# Side-chain swaps in a minibinder for a Pseudomonas syringae protein

The target is a response regulator/TPR domain protein from Pseudomonas syringae.

Target sequence: MMKSVASMTDDPAILEASKAAVDFNLQGVRSYKAGNLPEAQAFFRSALGLQPKNISIVLNMVQSLLHPGQNLGQAAIDECRASLTTLGKIPDSDARYERYQKLRERAFGA

Starting binder, 63 residues: MDERYRRFYTPEEWEELSRLFRRAMREPDPEGQRRAWREYFRAAFGINPAGYAAAMAELRREL

Backbone model:
């Protein structure tokens, strides 16, 4: 048995941050599917505060901000662009690459 | 707060978690908000780790 592995998993700050980002993203997706876009965006923003370069969370946030059922204002476009800029380019081998490209085109082409 | 959590907490615990959740949602300073979410998460998980995990597993299965 390796105590060093157990010691790493016992760090409450590291465990909490990783778990919180995953949990907030999941709750954001649920709110999005339920049609509560403001709540979904709040959850995704919170998750991004913990993991600003997480591909799935950035794409979820951008998708929620660009949702056709909400007024697309300059503030939403600016937030999409800022989040995508922080993320940077992703590998073209990533399973999410096509989704990334489409959302990026919408955010920067609008 | 997501209602799926409610069954794993006493009414008093639920009220406190709801307060922490609202405070974190309202926090305007990004660093303060990260600390507020950490406090909320630590309380929700710490009070009932098995209940919290069950709620999240249920959510993951729905999505």
């Amino acid at each position: 048995m390796m105590k060093s592995v157990a010691s790493m998993t016992d760090d409450p700050a590291i465990l909490e941050a990783s778990k919180a980002a995953v949990d907030f993203n999941l709750q954001g997706v649920r709110s999005y599917k339920a049609g509560n876009l403001p709540e979904a965006q709040a959850f995704f923003r919170s998750a991004l505060g913990l993991q600003p370069k997480n591909i799935s969370i950035v794409l979820n946030m951008v998708q929620s901000l660009l949702h056709p059922g909400q007024n697309l204002g300059q503030a939403a476009i600016d937030e999409c662009r800022a989040s995508l800029t922080t993320l940077g380019k992703i590998p073209d081998s990533d399973a999410r690459y096509e989704r990334y490209q489409k959302l990026r085109e919408r955010a920067f082409g609008a | 707060m997501d209602e799926r959590y409610r069954r794993f907490y006493t009414p008093e615990e639920w009220e406190e978690l709801s307060r922490l959740f609202r405070r974190a949602m309202r926090e305007p300073d990004p660093e303060g908000q990260r600390r507020a979410w950490r406090e909320y998460f630590r309380a929700a998980f710490g009070i009932n780790p098995a209940g919290y995990a069950a709620a999240m597993a249920e959510l993951r299965r729905e999505l």

All structures here, and the effect of every swap, come from computation rather than measurement.

1. In the computational model, does the binder swap W37F tighten or loosen the complex? It tightens the modelled complex greatly. The starting binder has no reliable placement, whereas F37, in helix 2, nestles against the target's F24, A42, F43 and S46. This largely nonpolar patch probably suits a phenyl ring better than a bulky indole. The mutant becomes the parent sequence, the best so far and the basis for the next comparison.

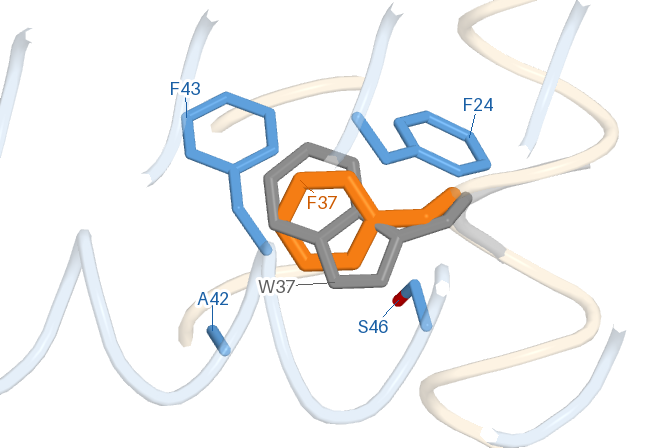
W37F by target F24, A42, F43 and S46, with the old binder overlaid on the new pose (old side chain gray, new orange, target residues blue). Only one of the repeated predictions is pictured each time, with dashes for its possible hydrogen bonds; the text follows the consensus of the predictions, so the two can differ.

2. Does L63W make a stronger binder, a weaker one, or neither? A weaker one, by prediction. At the binder's C-terminus, leucine touches target L26, V29, R30 and K33, but tryptophan keeps only V29 and K33. Binder M56 also leaves target L26, suggesting that the larger ring fits poorly in this setting. L63 stays.

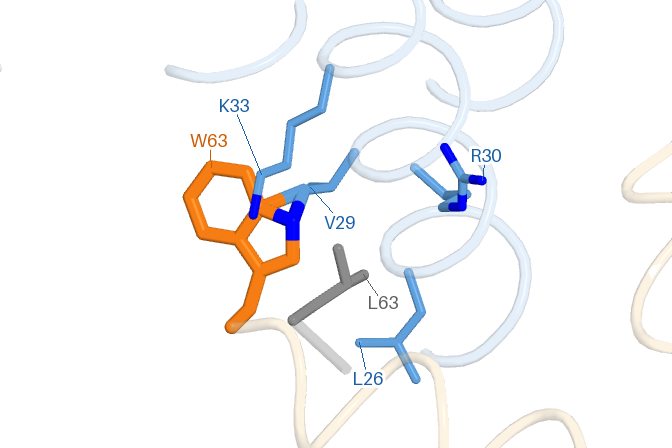
L63W with target L26, V29, R30 and K33.

3. Good or bad for predicted binding: L59I? Very bad. In helix 3, L59 lies against target L26, Q27 and R30, while isoleucine reaches only R30. Binder Y5 picks up target Q27, but binder L63 loses target R30. Both isomers are greasy, so shape is the likely problem, and leucine is kept.

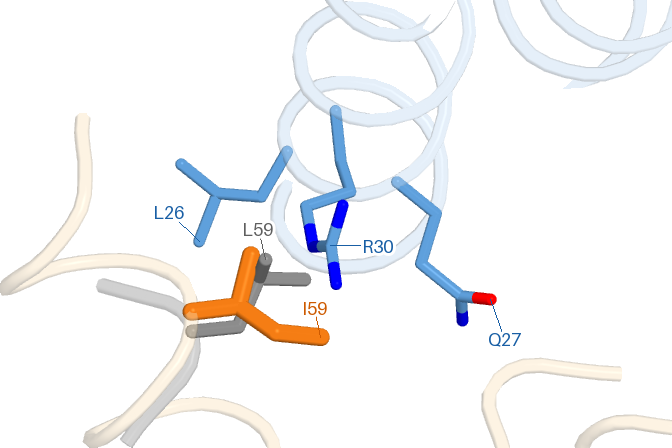
L59I with target L26, Q27 and R30.

4. If the R38A mutant were made, would it lose grip on the target? Yes, its predicted grip loosens sharply. R38, in helix 2, forms a salt bridge with target E16 and rests against L50. Alanine merely grazes target F24, and presumably lacks both the reach and the charge needed here. The parent sequence stands.

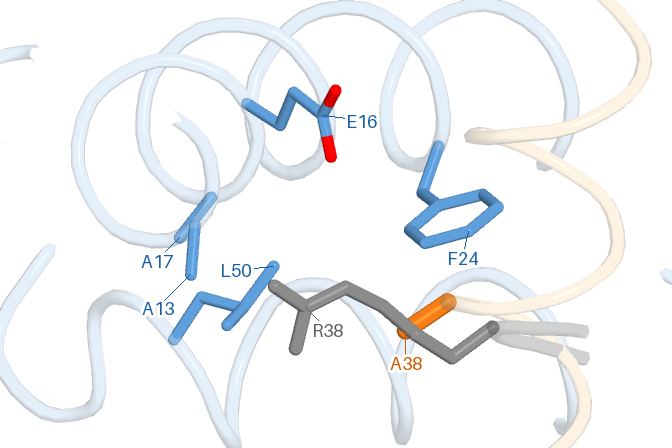
R38A with target E16, F24 and L50.

5. Are D2E, F41Y and L59E together favourable for binding? No, they are predicted to be highly unfavourable, and the binder cannot be placed reliably. In the parent sequence, D2, in the N-terminal loop, pairs with target R30. F41, in helix 2, covers target E16, K19, A20 and F24, and L59 meets target L26, Q27 and R30. Any of the swaps could be responsible, and none is kept.

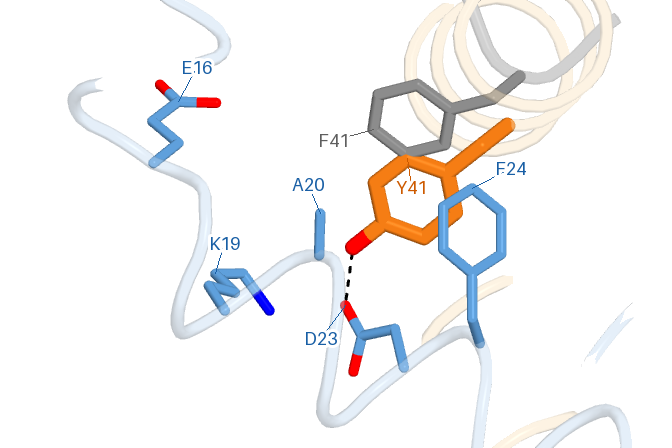
F41Y with target E16, K19, A20, D23 and F24.

6. Do F21L, F37Y and M56R together compromise recognition of the target? Yes, modelled recognition suffers severely, with no dependable pose left. Beforehand, F21 in helix 1 touches target E39 and F43, F37 occupies its patch, and M56 in helix 3 lies along target D23, L26 and Q27. The lost ring, added hydroxyl and new charge cannot be judged separately. All are dropped.

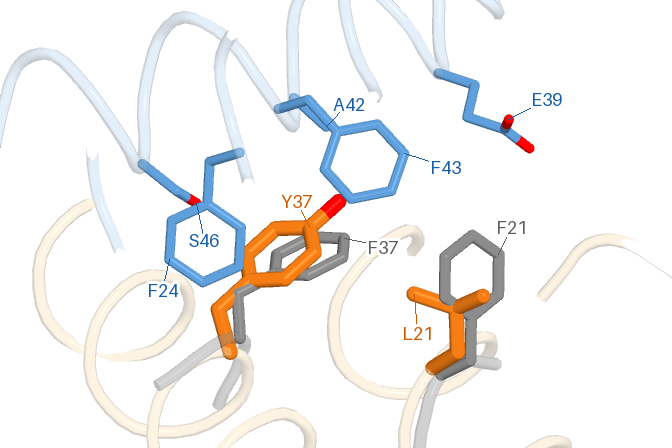
F37Y and F21L overlaid on the earlier pose, with target F24, E39, A42, F43 and S46.

7. Does F37H tighten or loosen the modelled complex? It loosens it considerably. Histidine keeps phenylalanine's neighbours, target F24, A42, F43 and S46, and even adds a hydrogen bond to S46. That bond may not repay the cost of burying a polar ring among nonpolar side chains. F37 remains.

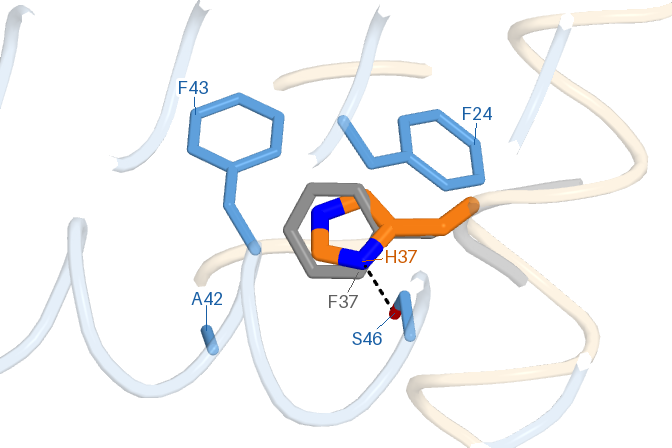
F37H with target F24, A42, F43 and S46.

8. Stronger binder, weaker binder or no change: F21R, F41S and L63W combined? Stronger, in the prediction. R21 retains the contact with target F43 and turns the one with E39 into a salt bridge, although it sits near the like-charged R30. S41 trades broad packing for a hydrogen bond to target D23. W63 lies against target V29, Y32, K33 and N60, hydrogen-bonding to N60. Elsewhere, binder R34 gains target F24 and L50, and binder Y5 gains target R30, while binder F37, R38 and F45 lose target S46, L50 and K19 respectively. No single swap can take the credit, and L63W alone was a setback, so its value seems to depend on context. This mutant is the new parent sequence.

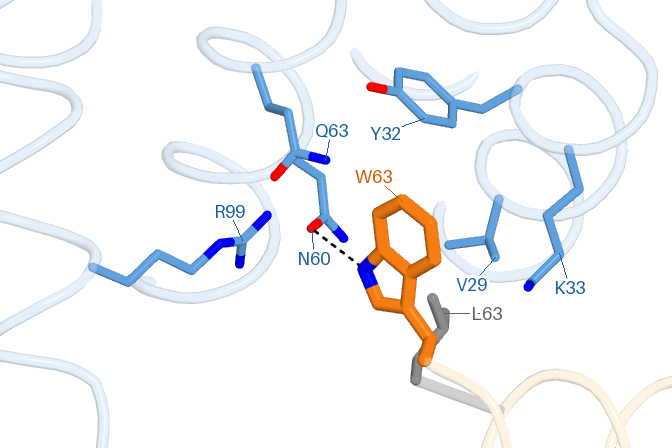
L63W by target V29, Y32, K33 and N60, with the old binder overlaid on the new pose.

9. Is Y52T good or bad for binding? Very bad, according to the model, which no longer settles on a pose. From helix 3, Y52 hydrogen-bonds to target D23 and Q27. Threonine also has a hydroxyl, but is probably too short to deliver it there. Tyrosine is retained.

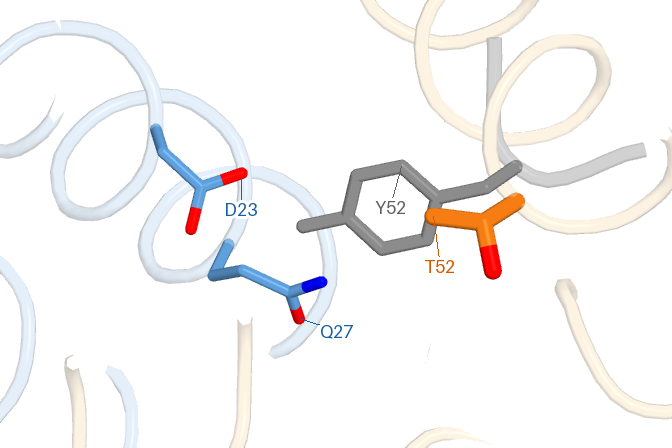
Y52T overlaid on the earlier pose, with target D23 and Q27.

10. Would the Y5Q mutant lose grip on the target? No, its computed grip tightens. In the N-terminal loop, tyrosine simply leans on target R30. Glutamine preserves that contact and adds hydrogen bonds to target Q27 and R30. Its flexible amide appears to suit these polar partners, outweighing binder L59's loss of target L26. Y5Q joins the parent sequence.

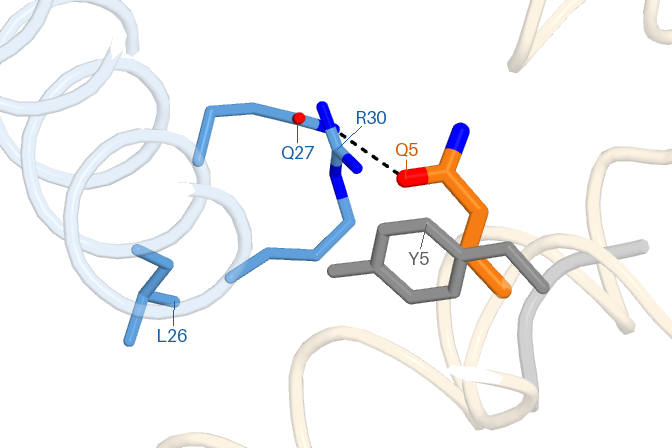
Y5Q with target L26, Q27 and R30.

11. Is the combination of F37L, S41Q and L59H favourable? No, it is strongly unfavourable for predicted binding. L37 still touches target F24, A42 and F43. Binder Q41 rests on target D23 and F24 but lacks serine's hydrogen bond to D23. H59 keeps target R30 and exchanges K33 for V29, while binder M56 gains target Q27. The lost ring or hydrogen bond may matter, but the causes are entangled. The parent sequence is unchanged.

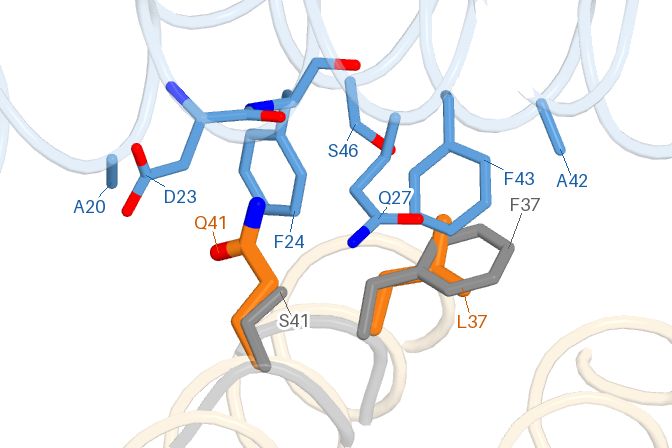
F37L and S41Q with target D23, F24, A42 and F43.

12. Does M56P compromise recognition? Yes, predicted recognition falls steeply, and the binder's position becomes uncertain. M56 rests on target L26 from within helix 3. Proline lacks the backbone NH that a helix needs and may distort this one, which also carries Y52 and L59. The swap is discarded.

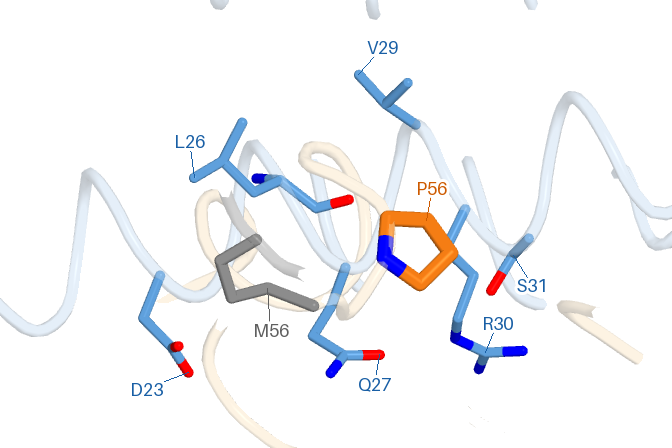
M56P overlaid on the earlier pose, with target D23, L26 and Q27.

13. In the model, does M56Q tighten or loosen the complex? Neither; the modelled complex holds about as well as before. Glutamine preserves methionine's contact with target L26 and hydrogen-bonds to D23. Binder Y52 gains packing against target Q27, but binder Q5 loses its hydrogen bond to target R30. These changes may roughly cancel, and the parent sequence keeps M56.

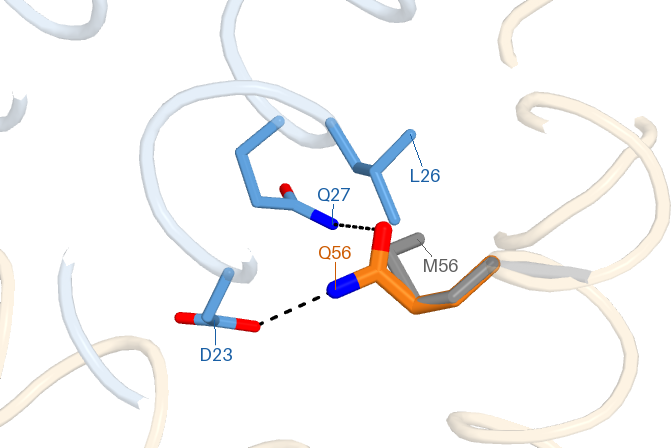
M56Q with target D23, L26 and Q27.

14. Where does the reversal F37W belong: stronger, weaker or unchanged? It gives a much weaker predicted binder. Either ring touches target F24, A42 and F43, and binder L59 even regains target L26, so the contacts alone do not explain the drop. As in the starting binder, the indole may be too bulky. F37 stays.

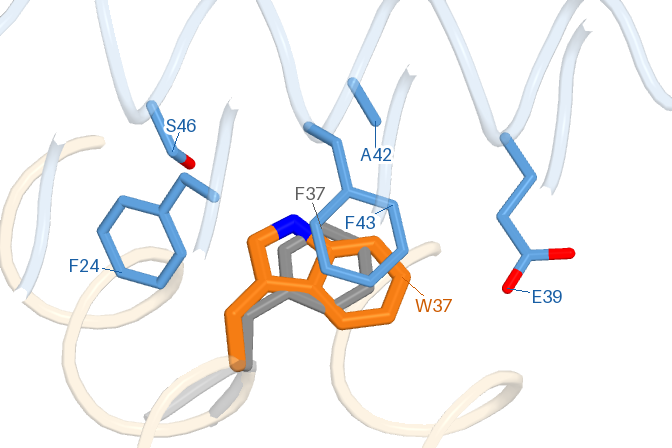
F37W with target F24, A42 and F43.

15. Good or bad for modelled binding: W63Q? Very bad, leaving no trustworthy pose. W63 spreads over target V29, Y32, K33 and N60 and hydrogen-bonds to N60. Glutamine can form hydrogen bonds too, so the missing ingredient is probably the broad ring surface that this parent sequence uses. Tryptophan is kept.

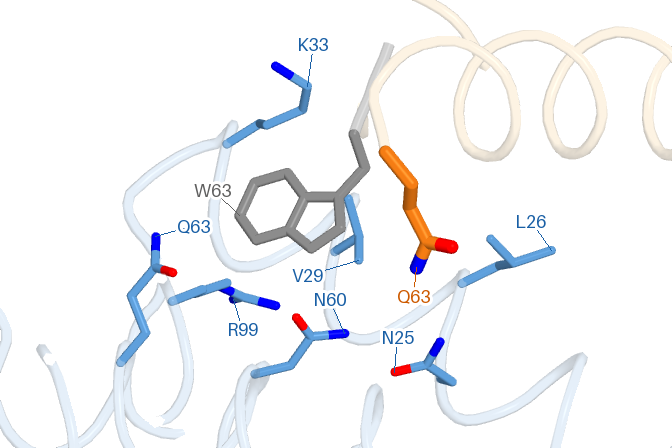
Binder W63Q overlaid on the earlier pose, with target V29, K33 and N60.

16. Would F37A cost the binder its grip? Yes, the predicted grip is far looser, with no reliable placement. A methyl group probably leaves empty the space that F37 fills between target F24, A42 and F43. The parent sequence stands.

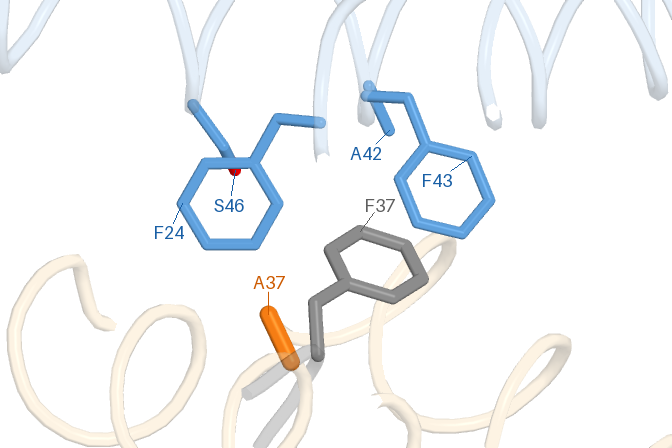
F37A overlaid on the earlier pose, with target F24, A42, F43 and S46.

17. Is F37V a favourable swap? No, it is highly unfavourable in the model, which cannot dock the binder with confidence. Valine is nonpolar but short and branched, and seems unable to span target F24, A42 and F43 as the phenyl ring does. F37 is retained.

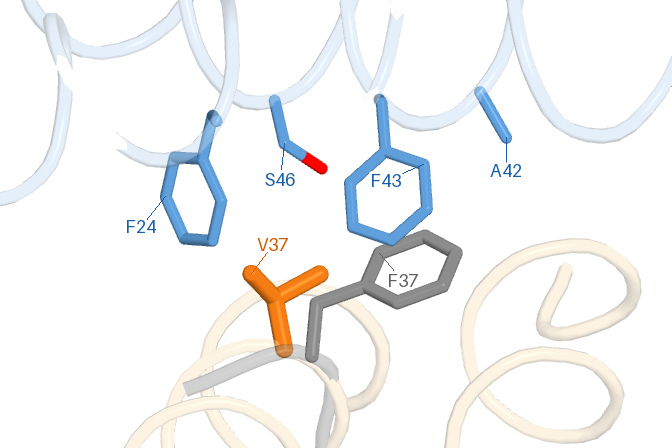
F37V overlaid on the earlier pose, with target F24, A42, F43 and S46.

The best design carries Y5Q, F21R, W37F, F41S and L63W. It has a confidently modelled interface and is predicted to bind far better than the starting binder.

Final sequence: MDERQRRFYTPEEWEELSRLRRRAMREPDPEGQRRAFREYSRAAFGINPAGYAAAMAELRREW

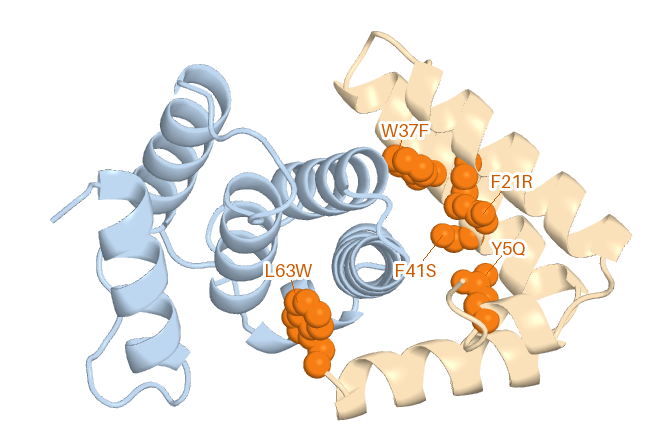
The final complex, with the target pale blue, the binder pale orange and side chains that differ from the start as orange spheres.

The predictions favor phenylalanine at binder position 37, against target F24, A42 and F43; every larger, smaller or more polar alternative tried alone does much worse. Around it, they favor side chains that reach the target's charged and polar groups: R38 for target E16, Y52 for target D23 and Q27, and Q5 for target Q27 and R30. Binder R21, facing target E39, and S41, facing target D23, are supported only as a set with W63, whose broad ring covers target V29, Y32, K33 and N60. Binder position 56 accepts methionine or glutamine beside target L26, and position 59 prefers leucine to isoleucine near target R30. The predictions argue against shortening binder R38, Y52 or W63, putting proline at 56, or gaining a hydrogen bond at the expense of the phenyl ring at 37.